The binder covers a patch of helices, strands and loops on a transcriptional repressor from Chloroflexota, where aromatic and aliphatic side chains lie among charged ones.

Target sequence: MSCHLPLLATLHAQGLRRTPQRTVIVEQLCHNRGHLTAERVFRLASRHLPALNIATVYRTLETLRAAQVVTAFVTPDGLTEYELRRPEVRHHHLRCRRCGGEWVLPGPPVERLRSQIVNAHQFHPDLDHLVLTGLCAKCAGGATPRSTQAG

Starting minibinder, 67 residues: MIELIRLFMRGTREDDGESVEDDVRAFMRVNRARLRRLRPEVLRGLRRLARDDADARVFLRLFERSQ

Folding the sequences together gives this model.
């Protein structure tokens, strides 16, 4: 809810005036979790502002992406989707493929990975939301005896 | 895609004084993958629209210079 004010400030810092059109657009990003296409944002915002021009939506989303406050990715169908970047809740995840459990991967190991990639390859990866799939301690041989441990 | 371009071009641009060129550039950035994939069809459609629409001529000029 309150996230739209910082987004409007970011737009203003990039030369885009605070307008009712842009306010409604950034509110849709804040109120709708997950990924949104520009066309979906346009449909949602048009409910509030029927005269809204889709060009305003494109300009707003691209300005936020260039300022790195939203991320953009291309679907297999060639559509660009946008999601708010939330640095203060930057969570990386470990997922067990056996039990489906999830755990938070703390930031320091991911920062070391980033540094190693930069040092070895001079490549600057975007490691903002990493999900690593593997086996948790229990499924890798923790609480249930394995044949080597029990027998 | 041509229908999305028509929708784009027929909206109002009064809300913050932006030029048609800036709006077209934003459209092309957002839709880069689709426009690249559909380039021949988009060029044909834009050439038809540009006969009767000055904004379509601006779009066509910018799109032809892109790649």
């Amino acid at each position: 809810m309150s996230c739209h004010l910082p987004l409007l400030a970011t737009l203003h810092a990039q030369g885009l005036r605070r307008t009712p059109q842009r306010t409604v657009i950034v509110e849709q990003l804040c109120h709708n979790r997950g990924h949104l296409t520009a066309e979906r944002v346009f449909r949602l915002a048009s409910r509030h502002l029927p005269a809204l021009n889709i060009a305003t939506v494109y300009r707003t989303l691209e300005t936020l992406r260039a300022a790195q406050v939203v991320t953009a990715f291309v679907t297999p169908d060639g559509l660009t989707e946008y999601e708010l970047r939330r640095p203060e809740v930057r969570h990386h995840h470990l997922r067990c493929r056996r039990c489906g459990g999830e755990w938070v991967l703390p930031g320091p190991p991911v920062e070391r990975l980033r540094s190693q990639i930069v040092n070895a390859h001079q490549f600057h990866p975007d490691l903002d939301h990493l999900v690593l799939t593997g086996l948790c301690a229990k499924c890798a041989g923790g609480a249930t005896p394995r044949s080597t441990q029990a027998g | 895609m041509i229908e999305l371009i028509r929708l784009f071009m027929r909206g109002t641009r009064e809300d913050d004084g932006e030029s048609v060129e800036d709006d077209v550039r934003a459209f092309m950035r957002v839709n880069r993958a689709r426009l690249r994939r559909l380039r021949p069809e988009v060029l044909r459609g834009l050439r038809r629209l540009a006969r009767d629409d000055a904004d379509a001529r601006v779009f066509l000029r910018l799109f032809e210079r892109s790649q």

All structures and outcomes here come from computational predictions assessed at the interface, not from measurement. Residues belong to the binder unless marked as the target's.

Problem: The starting design has no reliably predicted position on the target. What does V30R, in helix 2, do?

Solution: It comes out behind in the prediction. Placement remains uncertain, so contacts cannot explain why.

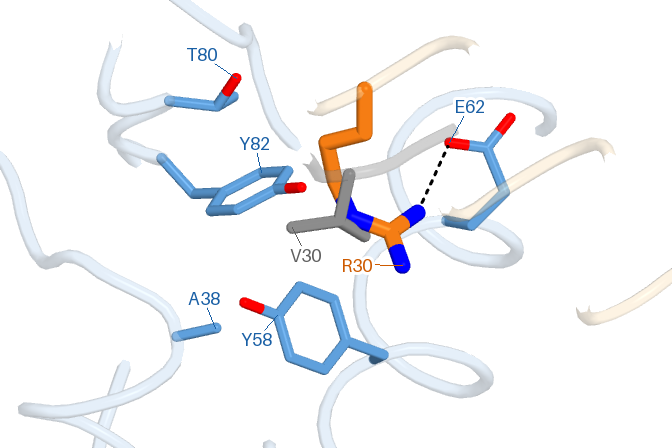
V30R with target Y58, E62 and T80, showing the old side chain in gray, the new in orange and target residues in blue. The close-ups each come from a single predicted structure, whose polar contacts are dashed; the text follows the consensus of the predictions, so the two can differ.

Problem: Loop residue E18 likewise has no dependable contacts. How does E18Q fare?

Solution: It is predicted to improve binding and is kept. The binder now has a defined position, with Q18 grazing target R22 and R59, though such faint contacts hardly explain the gain.

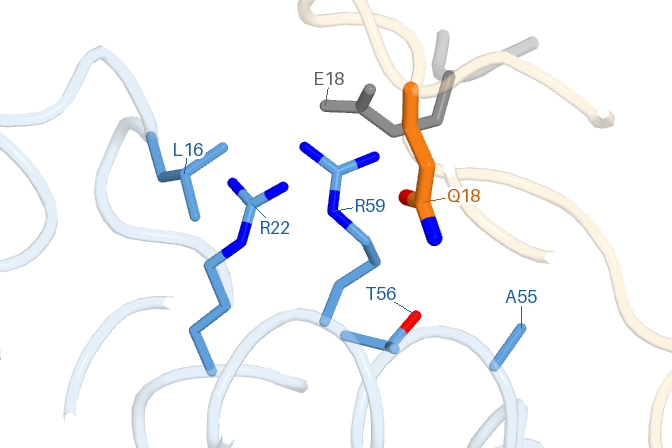
E18Q with target R22 and R59.

Problem: A26, in helix 2, rests against target Y58, R59 and E62. What follows from A26I?

Solution: This design comes out far ahead and becomes the best design so far. I26 meets the same residues, probably filling the space between them better. Elsewhere contacts rearrange, and N31 gains a hydrogen bond to target Y58.

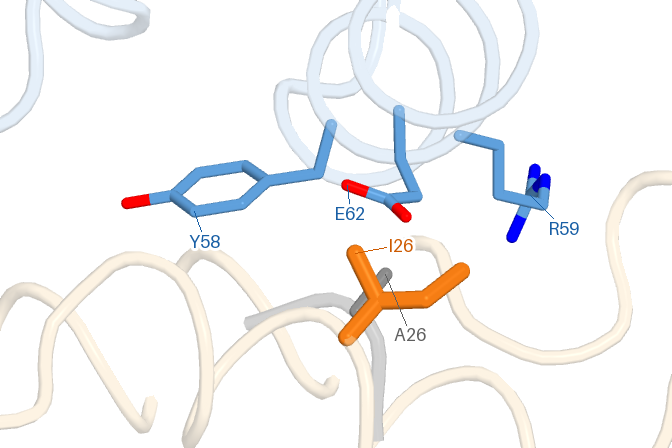
A26I with target Y58, R59 and E62.

Problem: R13, in helix 1, makes no lasting target contact. Does R13L matter?

Solution: It is predicted to be harmful, so R13 stays. L13 only brushes target R59, and the contacts leave the setback unexplained.

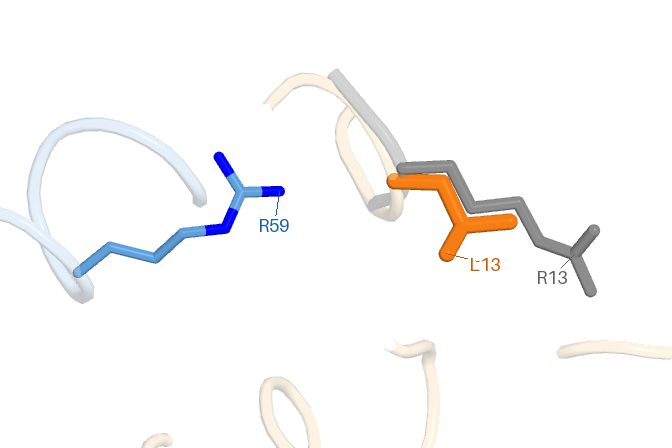
R13L with target R59.

Problem: T12 grazes target A55 and R59, N31 hydrogen-bonds to target Y58, and A33 lies against target G78. What happens with T12V, N31E and A33V together?

Solution: Predicted binding improves, and all three are carried forward. V12 skims target A55, E31 both bonds to and leans on target Y58, and V33 additionally reaches target V74. Broader packing may help, but no single substitution can be credited.

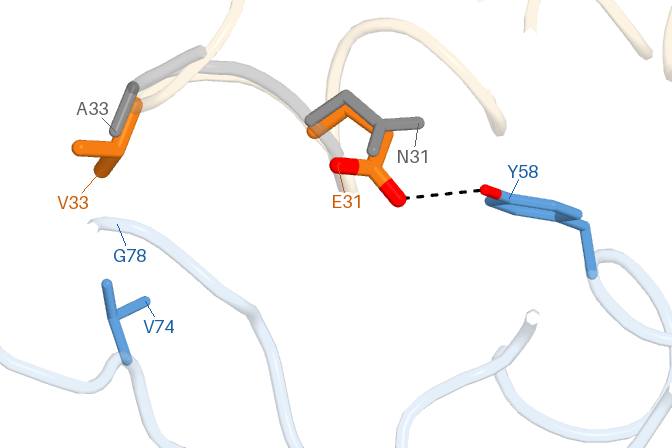
N31E and A33V with target Y58, V74 and G78.

Problem: I26 and E31 both contact target Y58, while R34 forms a salt bridge with target E39. How do I26W, E31W and R34S fare?

Solution: The design falls far behind and is dropped. It can no longer be placed reliably. Two bulky rings may crowd the interface, and serine cannot make the salt bridge, but these effects are not separated.

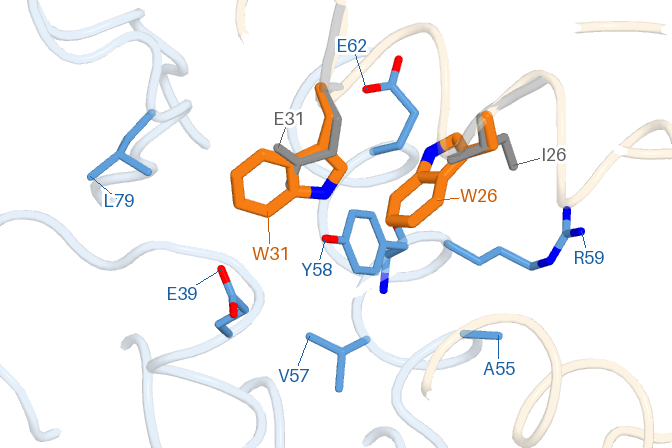
I26W and E31W, laid onto the earlier design's pose, with target E39, Y58 and R59.

Problem: D23, in helix 2, makes a salt bridge with target R59. What does D23N change?

Solution: Predicted binding is about the same, and D23 stays. Neutral N23 hardly reaches target R59; a new salt bridge between D16 and target R22 may compensate.

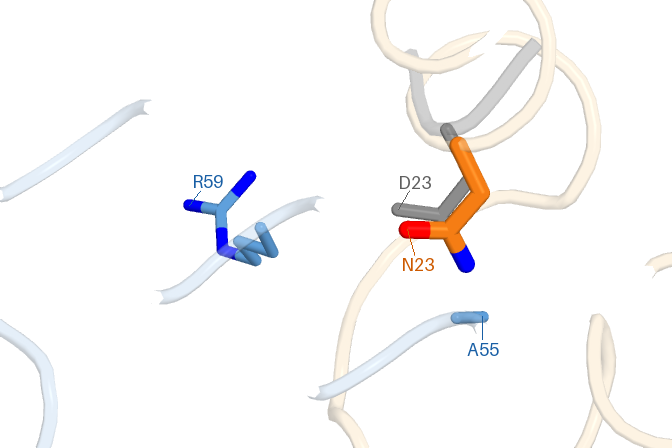
D23N with target A55 and R59.

Problem: E31 lies against target Y58 and hydrogen-bonds to it. What about E31Y alone?

Solution: It is predicted to impair binding severely and is set aside. The binder loses its defined position, perhaps because a rigid ring cannot fit where glutamate does.

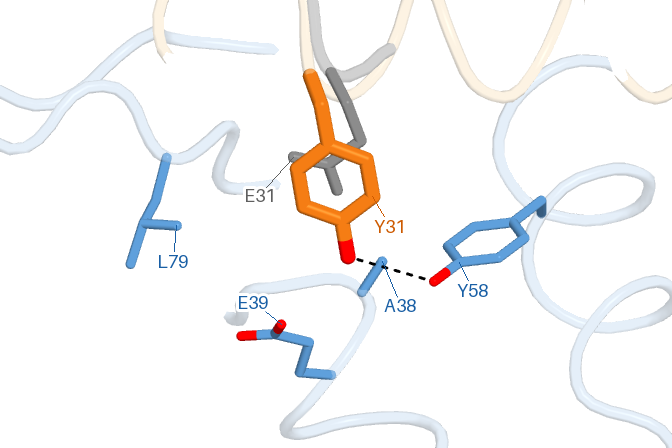
E31Y with target E39, Y58 and L79.

Problem: L4 touches target E39, D23 pairs with target R59, and R37 hydrogen-bonds to the backbone of target P76. What do L4M, D23E and R37P do?

Solution: Together they come out far behind, and none is kept. M4 and E23 retain their partners, but P37 makes no stable contact, and L7 leaves target F42 and I54. Proline may distort helix 2, although its effect is not isolated.

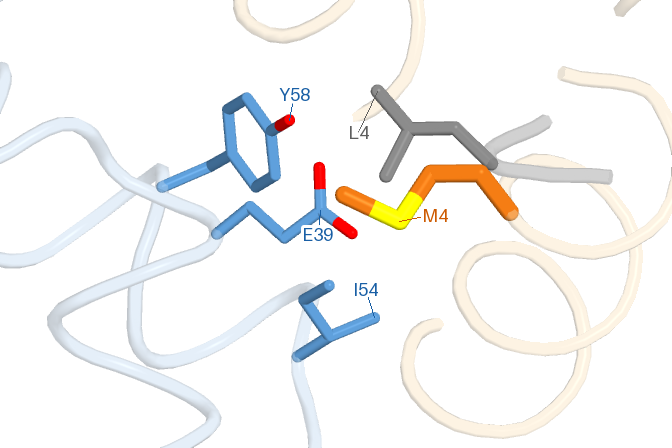
L4M with target E39, I54 and Y58.

Problem: F27, in helix 2, sits against target Y58. How does F27Y, which adds a hydroxyl, compare?

Solution: The prediction puts it behind the best design so far. Y27 still meets target Y58, but F8 loses that contact and L7 leaves target I54. Accommodating the hydroxyl may displace helix 1.

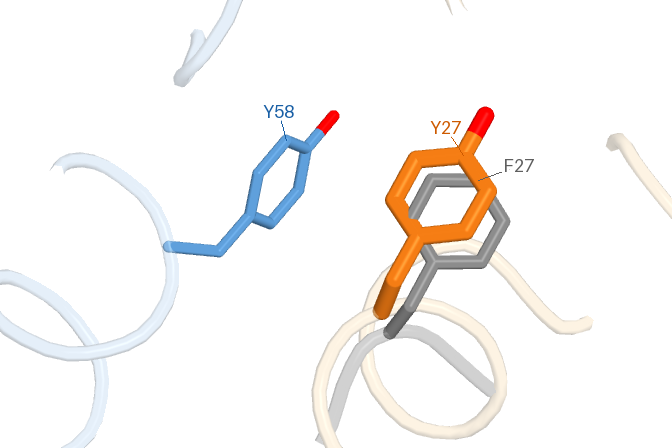
F27Y with target Y58.

Problem: Q18 now lies along target R59 and hydrogen-bonds to it. What comes of Q18Y?

Solution: It is predicted to be harmless, but is not adopted. Y18 rests against target L16 and R59, so added packing may offset the lost hydrogen bond.

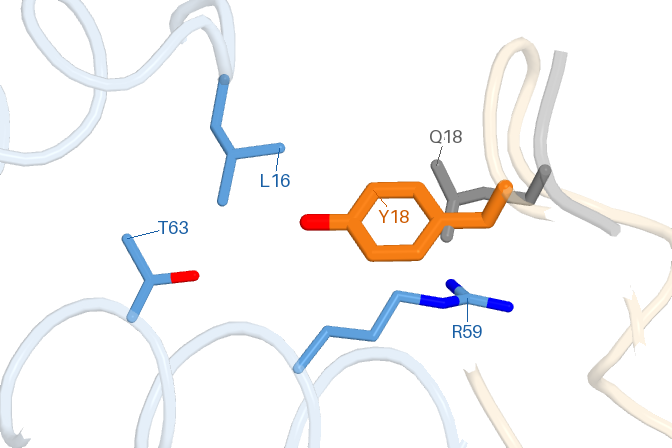
Q18Y with target L16 and R59.

Problem: E31 offers target Y58 both packing and a hydrogen bond. What is the effect of E31L?

Solution: Predicted binding is greatly impaired, so E31 stays. L31 only grazes target E39 and Y58, and R34 loses its salt bridge to target E39. Leucine's side chain cannot hydrogen-bond, which probably contributes.

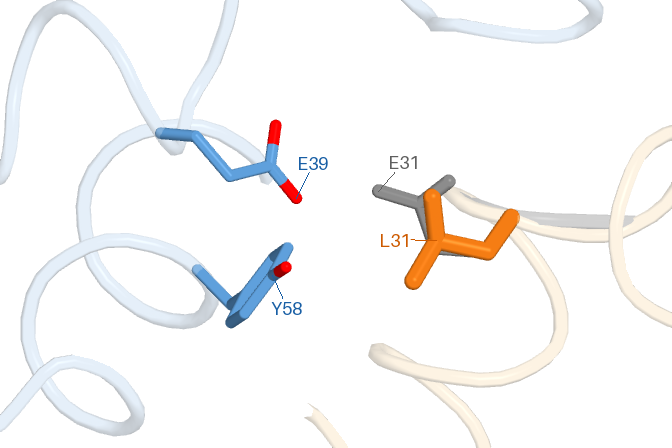
E31L with target E39 and Y58.

Problem: F8, in helix 1, covers target A55 and Y58. Where does F8G leave the design?

Solution: Far behind in the prediction, so F8 remains. G8 scarcely reaches target N53 and I54, and the binder shifts. Removing the ring likely leaves a gap, and glycine may also loosen the helix.

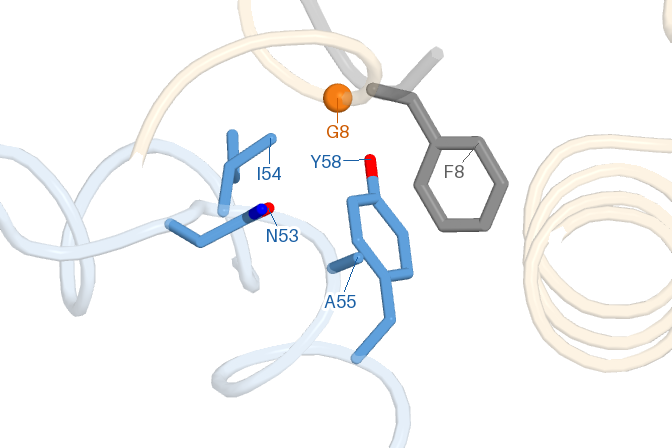
F8G with target N53, I54, A55 and Y58.

Problem: E14, in helix 1, lightly touches target N53. Does reversing its charge with E14K matter?

Solution: The designs come out about level, and E14 is retained. K14 makes the same glancing contact, suggesting that charge matters little here.

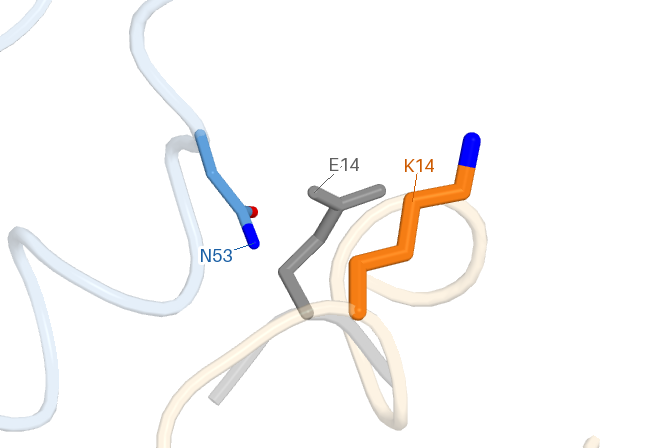
E14K with target N53.

Problem: I26 sits among target Y58, R59 and E62, R32 brushes target V74, and R37 bonds to the backbone of target P76. What about I26W, R32F and R37F?

Solution: The combination is predicted to be very harmful and is discarded. W26 keeps only target R59, and neither phenylalanine finds a steady partner. An oversized residue at 26, the lost R37 bond, or both could be responsible.

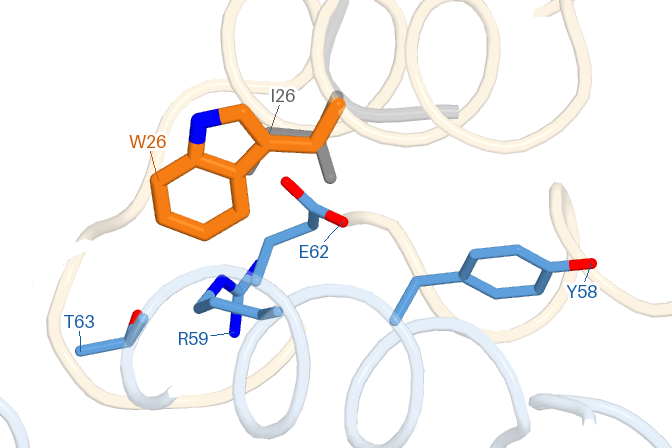
I26W with target Y58, R59 and E62.

Problem: D16, in the loop, forms a salt bridge with target R17. How does D16P fare?

Solution: It is predicted to be helpful, giving a new best design so far. P16 gives up the bridge and just skims target R59, while the D15 backbone gains a hydrogen bond to that arginine. Proline may hold the loop in a suitable shape.

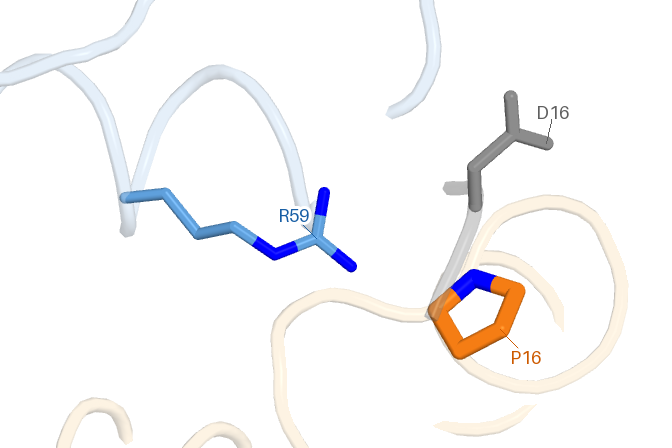
D16P with target R59, the old binder laid onto the new pose.

Problem: L4 touches target E39, the D15 backbone bonds to target R59, and E31 bonds to target Y58 near the like-charged target E39. What do L4F, D15E and E31Q bring?

Solution: This design comes out far behind and is not kept. F4 additionally reaches target I54 and Y58, E15 engages target T56 and R59, and Q31 hydrogen-bonds to target E39 and Y58. These apparently favorable contacts do not explain the result.

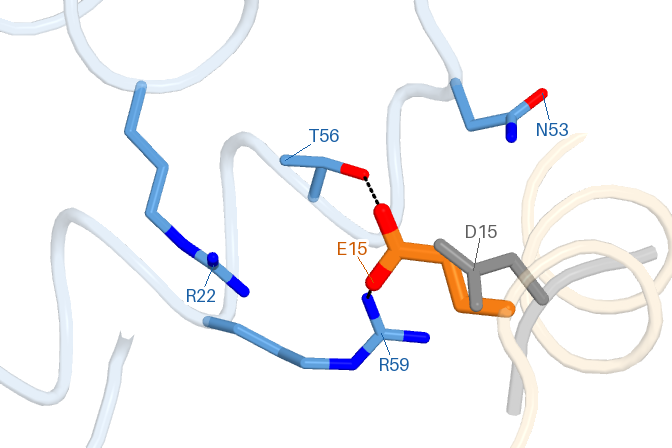
D15E with target T56 and R59.

Problem: R29, in helix 2, forms a salt bridge with target E62. What does R29K do?

Solution: Predicted binding is essentially unchanged, and R29 stays. K29 preserves the bridge, though close to the positive target R65, so either basic side chain seems to serve.

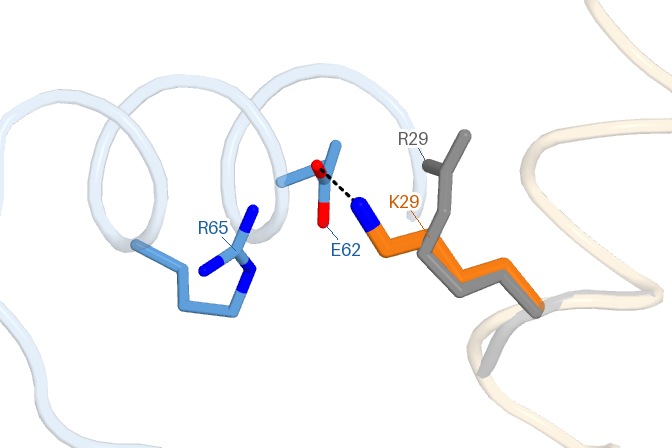
R29K with target E62 and R65.

The best design overall carries T12V, D16P, E18Q, A26I, N31E and A33V, and comes out far ahead of the start, with a confidently predicted interface.

Final sequence: MIELIRLFMRGVREDPGQSVEDDVRIFMRVERVRLRRLRPEVLRGLRRLARDDADARVFLRLFERSQ

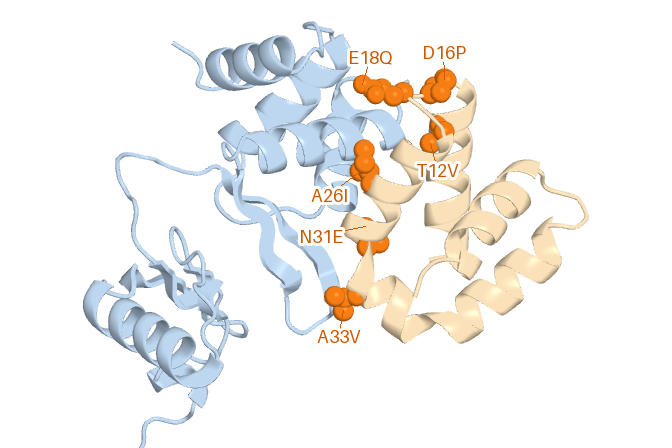
The final complex, with the target pale blue, the binder pale orange and side chains that differ from the start as orange spheres.

The predictions favor a binder that surrounds target Y58 with well-fitted hydrophobic side chains: phenylalanines at 8 and 27, isoleucine at 26 and valine at 30. L7 extends this packing to target F42 and I54, and V33 to target V74 and G78. At 31 they favor glutamate, which both touches target Y58 and hydrogen-bonds to it.

Around this core, D23 pairs with target R59, though asparagine is tolerated, and arginine or lysine at 29 pairs with target E62. R34 bridges to target E39, R37 bonds to the target backbone at P76 and D77, and proline suits loop position 16. The predictions argue against glycine at 8, leucine at 13, tyrosine at 27, arginine at 30, and leucine or tyrosine at 31. Tryptophan at 26 and replacement of R34 or R37 also look unfavorable, although that evidence comes only from combined substitutions.